# Substitutions in a minibinder against a Corynebacterium effector binding domain

The target was the bacterial transcription activator effector binding domain-containing protein from Corynebacterium.

Target sequence, possibly a single domain: MNQITLPAHSTLVAHDTVGPDALREFFDHYYPLLHEFTESVGVLPQAARAYYFSPPGEAFDIAAGFVIADEDLDLIAPLIDDIGDGHVSLKRFEEIEAVVKRVTCAYSDLGAQWDEFAAATEADGHAVDRLLIEEYVTMGDDQDAPVTNLFIPLTRPQ

Starting binder: QSRFSEKFTEEYKRRFVESFRRLLKKVAEKDPEKAEFYARKLEENKGHAGRLGYVAYFNLYKKYVQ

Backbone model:
Amino acid sequence: MNQITLPAHSTLVAHDTVGPDALREFFDHYYPLLHEFTESVGVLPQAARAYYFSPPGEAFDIAAGFVIADEDLDLIAPLIDDIGDGHVSLKRFEEIEAVVKRVTCAYSDLGAQWDEFAAATEADGHAVDRLLIEEYVTMGDDQDAPVTNLFIPLTRPQ
Amino acid sequence: QSRFSEKFTEEYKRRFVESFRRLLKKVAEKDPEKAEFYARKLEENKGHAGRLGYVAYFNLYKKYVQ
Repeated sequence: MNQITLPAHSTLVAHDTVGPDALREFFDHYYPLLHEFTESVGVLPQAARAYYFSPPGEAFDIAAGFVIADEDLDLIAPLIDDIGDGHVSLKRFEEIEAVVKRVTCAYSDLGAQWDEFAAATEADGHAVDRLLIEEYVTMGDDQDAPVTNLFIPLTRPQ
Repeated sequence: QSRFSEKFTEEYKRRFVESFRRLLKKVAEKDPEKAEFYARKLEENKGHAGRLGYVAYFNLYKKYVQ
């Protein structure tokens, strides 16, 4: 397994609890909305991610959106309320140590990839905690599947 | 029935596609082969490509516009 330090960063996110059958629609609604906002304020995001704060189950506690460079935070923060959506916020994530797995698969297959990655991480002696991170890396096509980085944090306080 | 308004979702997707096409016109000035490649992928990956489409948009903008 590949271990990395994921630096502290801020992400402009939509945050909600959604059922598994609403997850695609959640992304389809919020990613375009967040993009429109960042474009309107003249900010170019650094990455696209999703953060899962609860174990997989009947519902997902998810924040999804775009990583914002620290130098751009002052452009974003004062204008978030103008979006008019209470699910949108600018969320700070502390630096973590994590294992990373880069997967090439359809998004419908990410659940199976997560199950395999979590099992391997537990077999390697690490607890799989509540925060799981997806980072979307490439545009998919009919010839190649999407590339996604999966992160499992190795340690948390207490 | 969807939790999210399909009308609002489709409008924002439409605006993104228009922005992406404008970006690809700028990319074509420097790298017409790359612009054609992403234009084809954008059309082929309409619905689900939204997440990856945004990643491609950010990377192309950074490389060819900034």

All structures and effects described here came from comparing computed models, and none was measured.

## Y57K

Tyr57, on binder helix 3, lay against target His35 and hydrogen-bonded to Glu39. Lysine reduced predicted binding, so the starting design remained the baseline. The candidate could not be placed reliably, perhaps because a positive charge sat poorly beside His35.

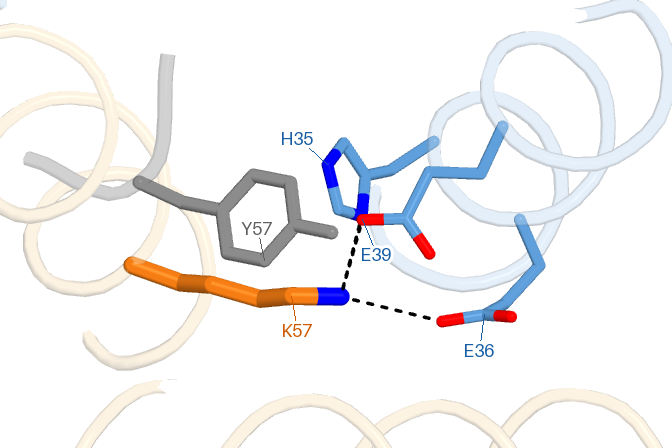
Y57K near target His35, Glu36 and Glu39, with the old side chain gray, the new one orange and target residues blue. Dashes in these pictures mark polar contacts in a single prediction; some don't hold up in repeat predictions, and the text doesn't count them.

## F4Y

Phe4, in the binder's N-terminal loop, nestled among target Glu25, Phe26, His29 and Tyr30. Predicted affinity rose with tyrosine, and this candidate became the baseline. The ring kept those neighbors and added a hydrogen bond to target Asp16, the likely source of the gain. Binder Lys41 also formed a salt bridge with target Asp144.

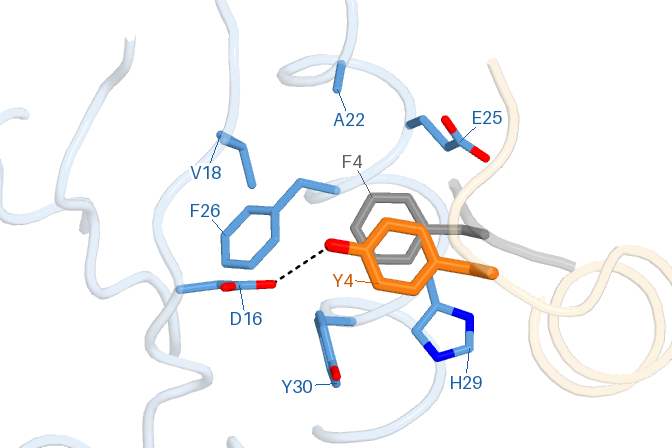
F4Y with target Asp16, Glu25, Phe26, His29 and Tyr30.

## R51Y

Arg51, on binder helix 3, contacted target Phe27, Tyr31, Tyr107 and Tyr136, hydrogen-bonding to the last. Tyrosine made predicted binding far weaker. No dependable pose emerged; a rigid, neutral ring probably could not imitate a long cation reaching among aromatics.

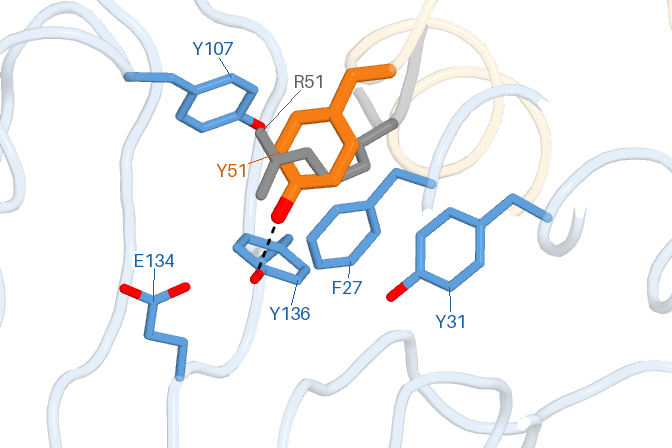
R51Y with target Phe27, Tyr31, Tyr107, Glu134 and Tyr136.

## T9H

On binder helix 1, Thr9 touched and hydrogen-bonded to target His29. Histidine was predicted to impair binding. The binder's placement became uncertain, possibly because the larger ring could not reproduce threonine's short-range bond.

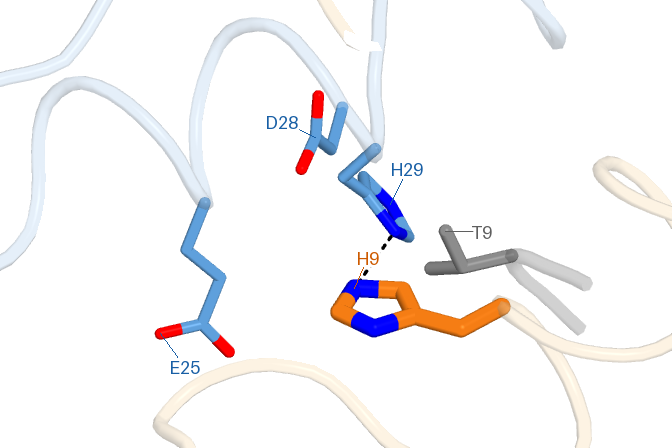
T9H beside target Glu25, Asp28 and His29.

## Y12Q

One turn along, binder Tyr12 covered target Pro32, Leu33 and Glu36. Predicted affinity fell sharply with glutamine. The complex was not modelled convincingly, suggesting that this partly nonpolar patch needed a broad side chain over it.

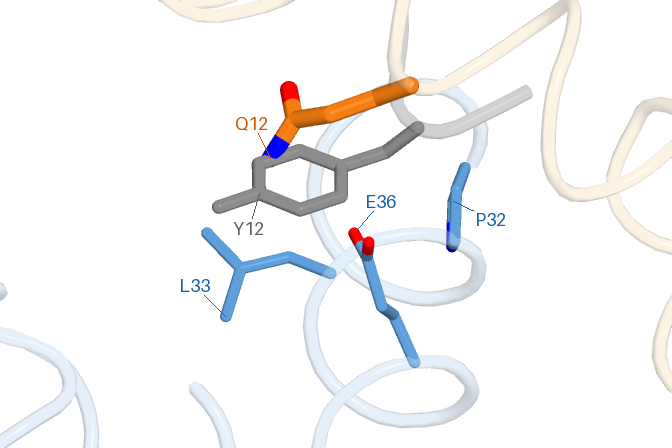
Y12Q against target Pro32, Leu33 and Glu36.

## F58L

Phe58, on binder helix 3, rested on target Pro45 and Phe66. Leucine greatly improved predicted binding and was carried forward. It contacted target Leu44 instead, while binder Tyr12 reached target His29, binder Ser19 hydrogen-bonded to target His35, and binder Leu52 met target Tyr107. Some contacts disappeared, including binder Lys41's salt bridge. Such scattered changes suggested that the smaller side chain let the whole binder settle differently.

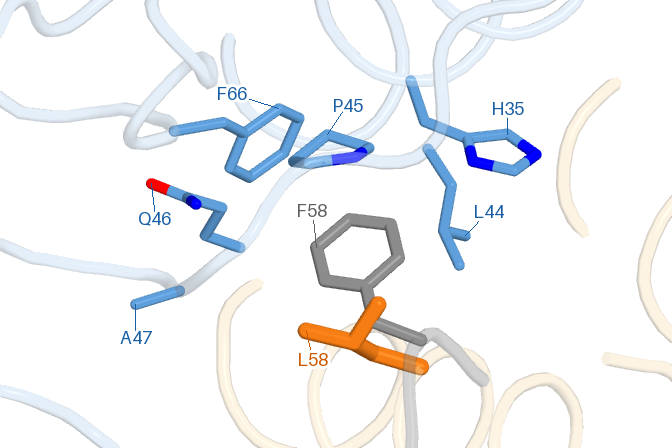
F58L among target Leu44, Pro45, Ala47 and Phe66.

## L52Y

Leu52, on binder helix 3, touched target Tyr107, Met139 and Pro146. Tyrosine was predicted to destabilize the complex. It kept those partners, added target Tyr136 and hydrogen-bonded to Thr148, but binder Ser19 lost target His35 and binder Tyr54 lost target Ala48. Accommodating the ring may have cost more than its new contacts returned.

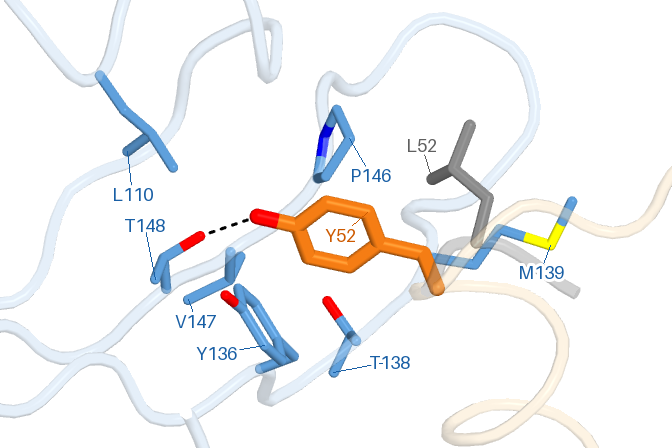
L52Y with target Tyr136, Met139, Pro146 and Thr148.

## G53L

Binder Gly53, also on helix 3, had no consistent contact with the target. Predicted binding was stronger with leucine, which joined the baseline. It made no steady contact either, but in the preceding binder loop His48 met target Arg24, and the backbones of binder Ala49 and Gly50 hydrogen-bonded to target Asp28. Replacing a flexible glycine may have steadied the helix and this loop.

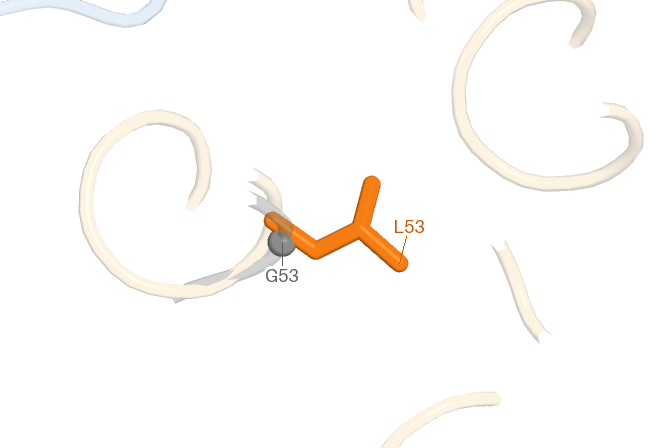
G53L, with no target residue near enough to draw.

## R51V

Binder Arg51 still lay among target Phe27, Tyr31, Tyr107 and Tyr136. Valine caused a large drop in predicted affinity. It retained the tyrosines but lost Phe27, and contacts shifted elsewhere. As with tyrosine, the loss of arginine's flexible reach and charged tip was a plausible cause.

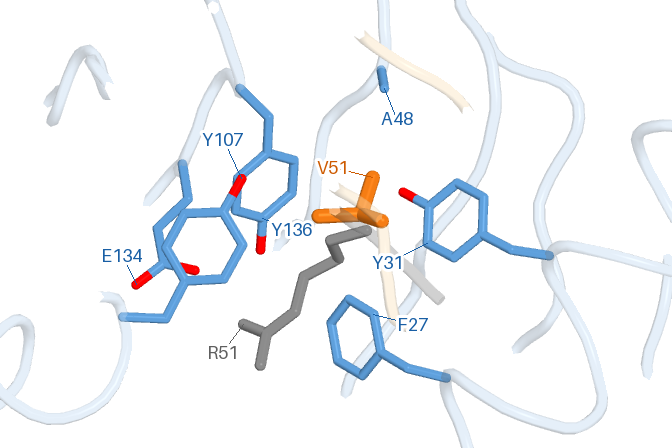
R51V amid target Phe27, Tyr31, Tyr107 and Tyr136.

## H48D

His48, in the binder loop before helix 3, leaned on target Arg24. Aspartate left predicted binding essentially unchanged and was not kept. It still touched Arg24 but lay near target Asp28, so attraction and repulsion may have cancelled.

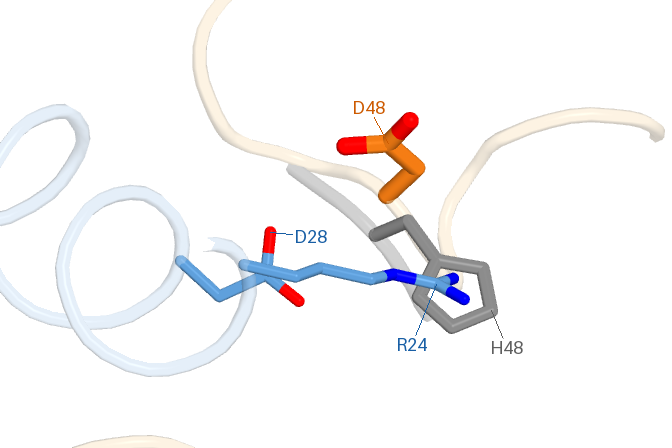
H48D near target Arg24 and Asp28.

## L52S

This substitution shortened binder Leu52, which contacted target Tyr107, Met139 and Pro146. Predicted affinity held about level, and the baseline stood. Serine lost Pro146, and a salt bridge between binder Lys41 and target Asp142 accompanied losses elsewhere. The position apparently tolerated shrinking better than enlargement.

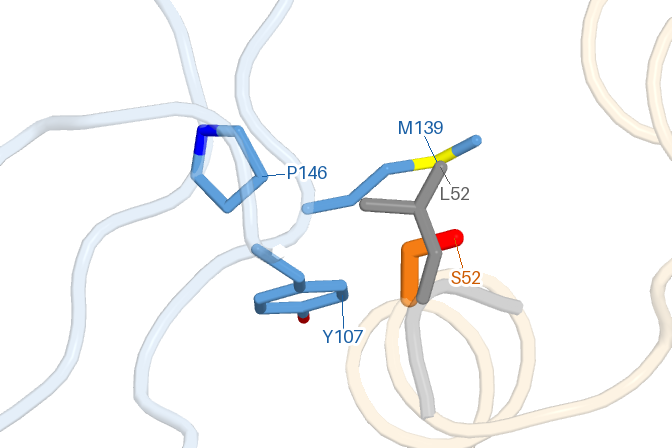
L52S with target Tyr107, Met139 and Pro146.

## V55W

Val55, on binder helix 3, sat against the target stretch from Tyr136 to Met139. Tryptophan was predicted to impair binding severely. No trustworthy arrangement was found, most likely because the indole was too large for valine's space.

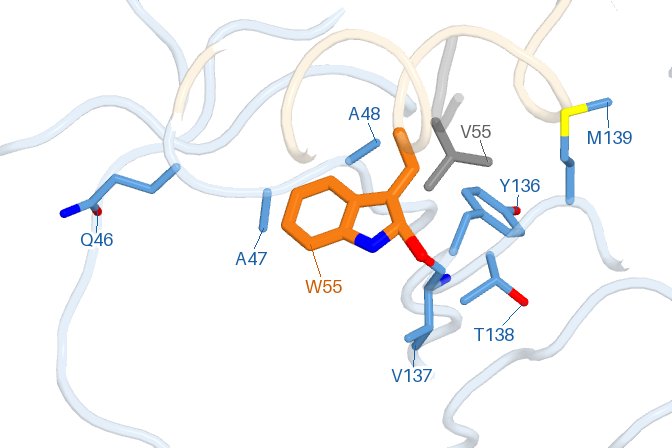
V55W with target Gln46 to Ala48 and Tyr136 to Met139.

## R3F

Arg3, in the binder's N-terminal loop, formed a salt bridge with target Asp16. Phenylalanine made little difference to predicted binding, so arginine stayed. The new residue touched target Ala22 and hydrogen-bonded through its backbone to Glu25, perhaps offsetting the lost bridge.

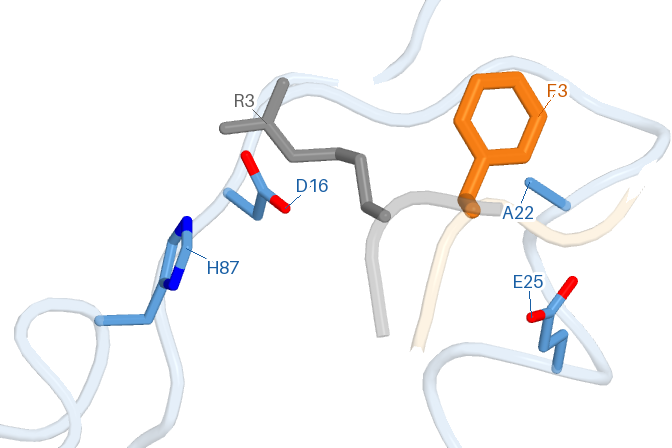
R3F near target Asp16, Ala22 and Glu25.

## Y38R and G50S

Tyr38, on binder helix 2, contacted target Met139 and hydrogen-bonded to Asp141, while the backbone of binder loop residue Gly50 bonded to target Asp28. With both substituted, predicted binding was about the same, and neither was retained. Arg38 kept Met139, formed a salt bridge with Asp141 and bonded to the target's Gly140 backbone. Ser50 bonded to Asp28 and touched target Pro32, but binder Ala49 lost its Asp28 bond. The polar exchanges may simply have balanced.

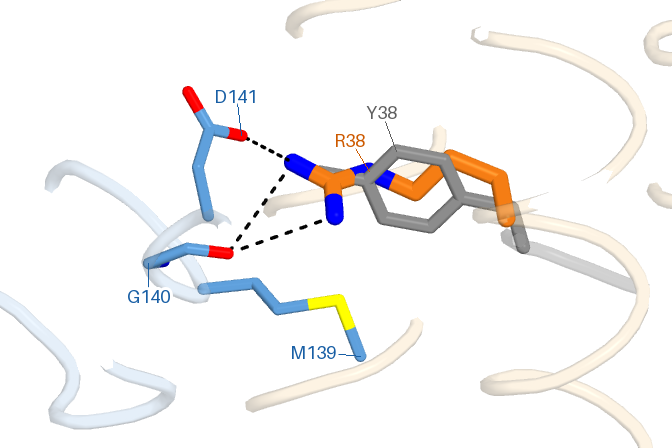
Y38R beside target Met139, Gly140 and Asp141.

## R51K and Y61E

On binder helix 3, Arg51 occupied the target's aromatic cluster and Tyr61 lay against target Leu44. Together, the substitutions greatly reduced predicted binding. The pose was too uncertain to read. Lysine lacks arginine's flat guanidinium and glutamate is a poor partner for leucine, so either or both could have been responsible.

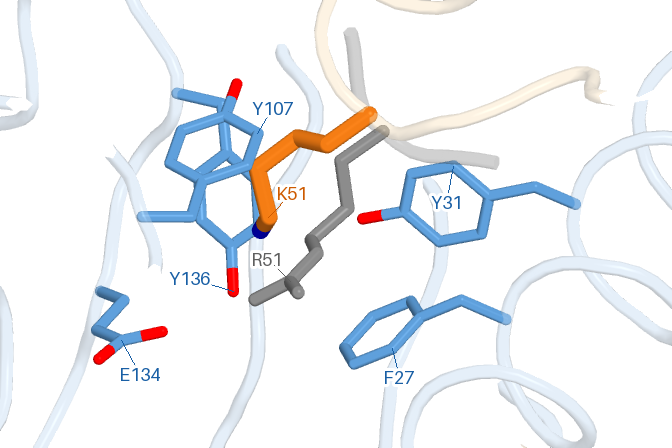
R51K laid onto the earlier design's pose, with target Phe27, Tyr31, Tyr107, Glu134 and Tyr136.

## Y38Q and L52M

Binder Tyr38 and Leu52 both touched target Met139, the former also reaching Asp141 and the latter Tyr107 and Pro146. Predicted affinity scarcely moved in this candidate, leaving the baseline in place. Gln38 only grazed Met139, while Met52 kept Tyr107 and Met139. Neither original side chain seemed essential.

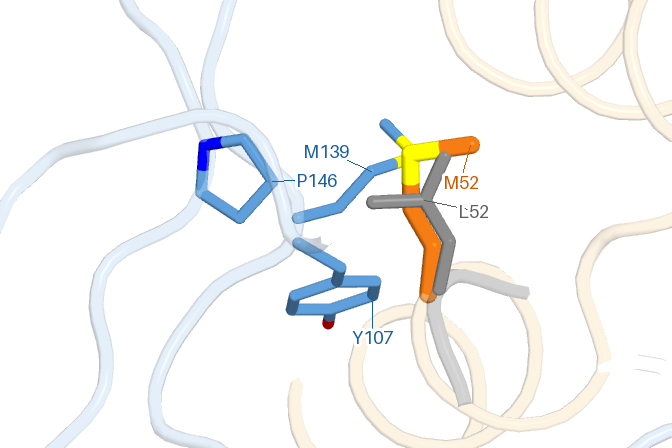
L52M with target Tyr107, Met139 and Pro146.

## F8K and A49P

Phe8, on binder helix 1, just brushed target His29, and binder loop residue Ala49 made a backbone hydrogen bond to target Asp28. The pair was predicted to stabilize the complex and entered the baseline. Lys8 remained marginal, and Pro49 gave up the bond for glancing contact with target Asp28 and Pro32, while binder His48 gained contact with Asp28. Proline may have stiffened the loop, or lysine may have suited the acidic target, but their contributions could not be separated.

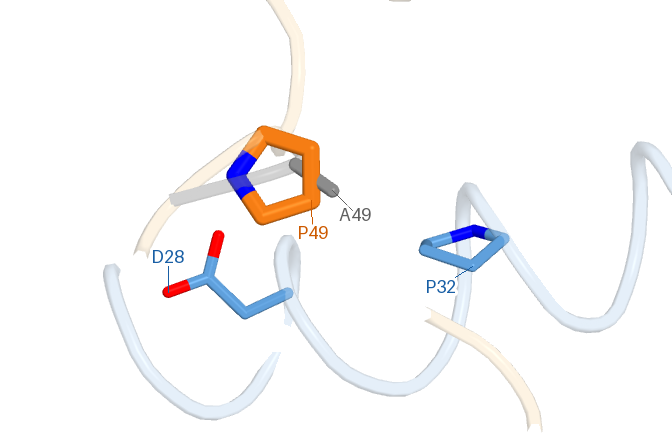
A49P near target Asp28 and Pro32.

## Y57Q

In this baseline, binder Tyr57 contacted only target His35. Predicted binding was effectively unchanged with glutamine, and tyrosine stayed. Glutamine preserved that contact, so the earlier lysine result may have reflected charge more than loss of the ring, although the baselines differed.

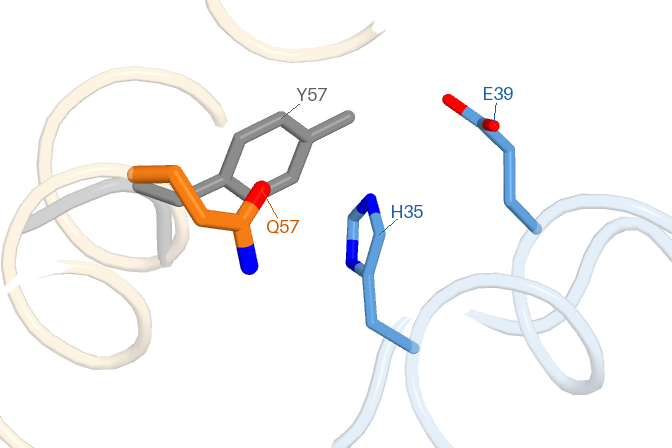
Y57Q beside target His35 and Glu39.

## The final design and what the target favors

The best design carried F4Y, F8K, A49P, G53L and F58L. Its interface was modelled confidently, and its predicted binding was far stronger than that of the start.

Final binder: QSRYSEKKTEEYKRRFVESFRRLLKKVAEKDPEKAEFYARKLEENKGHPGRLLYVAYLNLYKKYVQ

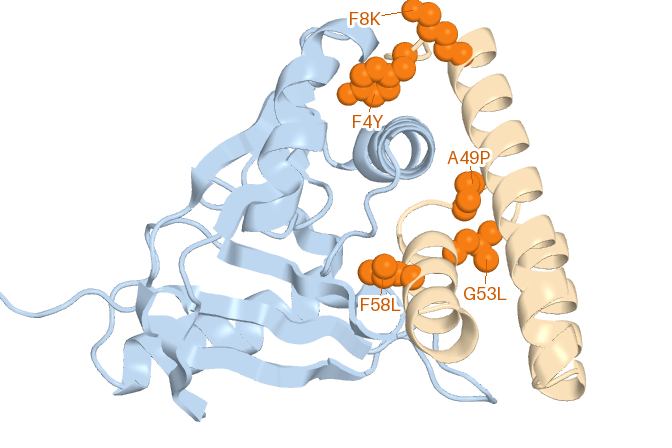
The final complex, with the target pale blue, the binder pale orange and side chains that differ from the start as orange spheres.

The predictions favor an interface carried mainly by binder helices 1 and 3. On helix 3, they favor arginine at 51, set among the target's aromatics and, in the final model, paired with target Glu134. Compact hydrophobic side chains suit 55 and 58, as valine and leucine respectively. Facing the target helix around His29, the binder does best with tyrosine at 4 to reach target Asp16, a small hydrogen-bonding residue at 9 and an aromatic ring at 12.

Away from the main contacts, the predictions favor leucine over glycine at binder position 53, and lysine at 8 together with proline at 49. Positions 3, 38, 48 and 50 appear more permissive, as do 52 for small or flexible residues and 57 for neutral glutamine. The models argue against replacing binder Arg51 or Tyr12, against histidine at 9 or lysine at 57, and against bulky rings at 52, 55 or 58, even where a ring adds contacts.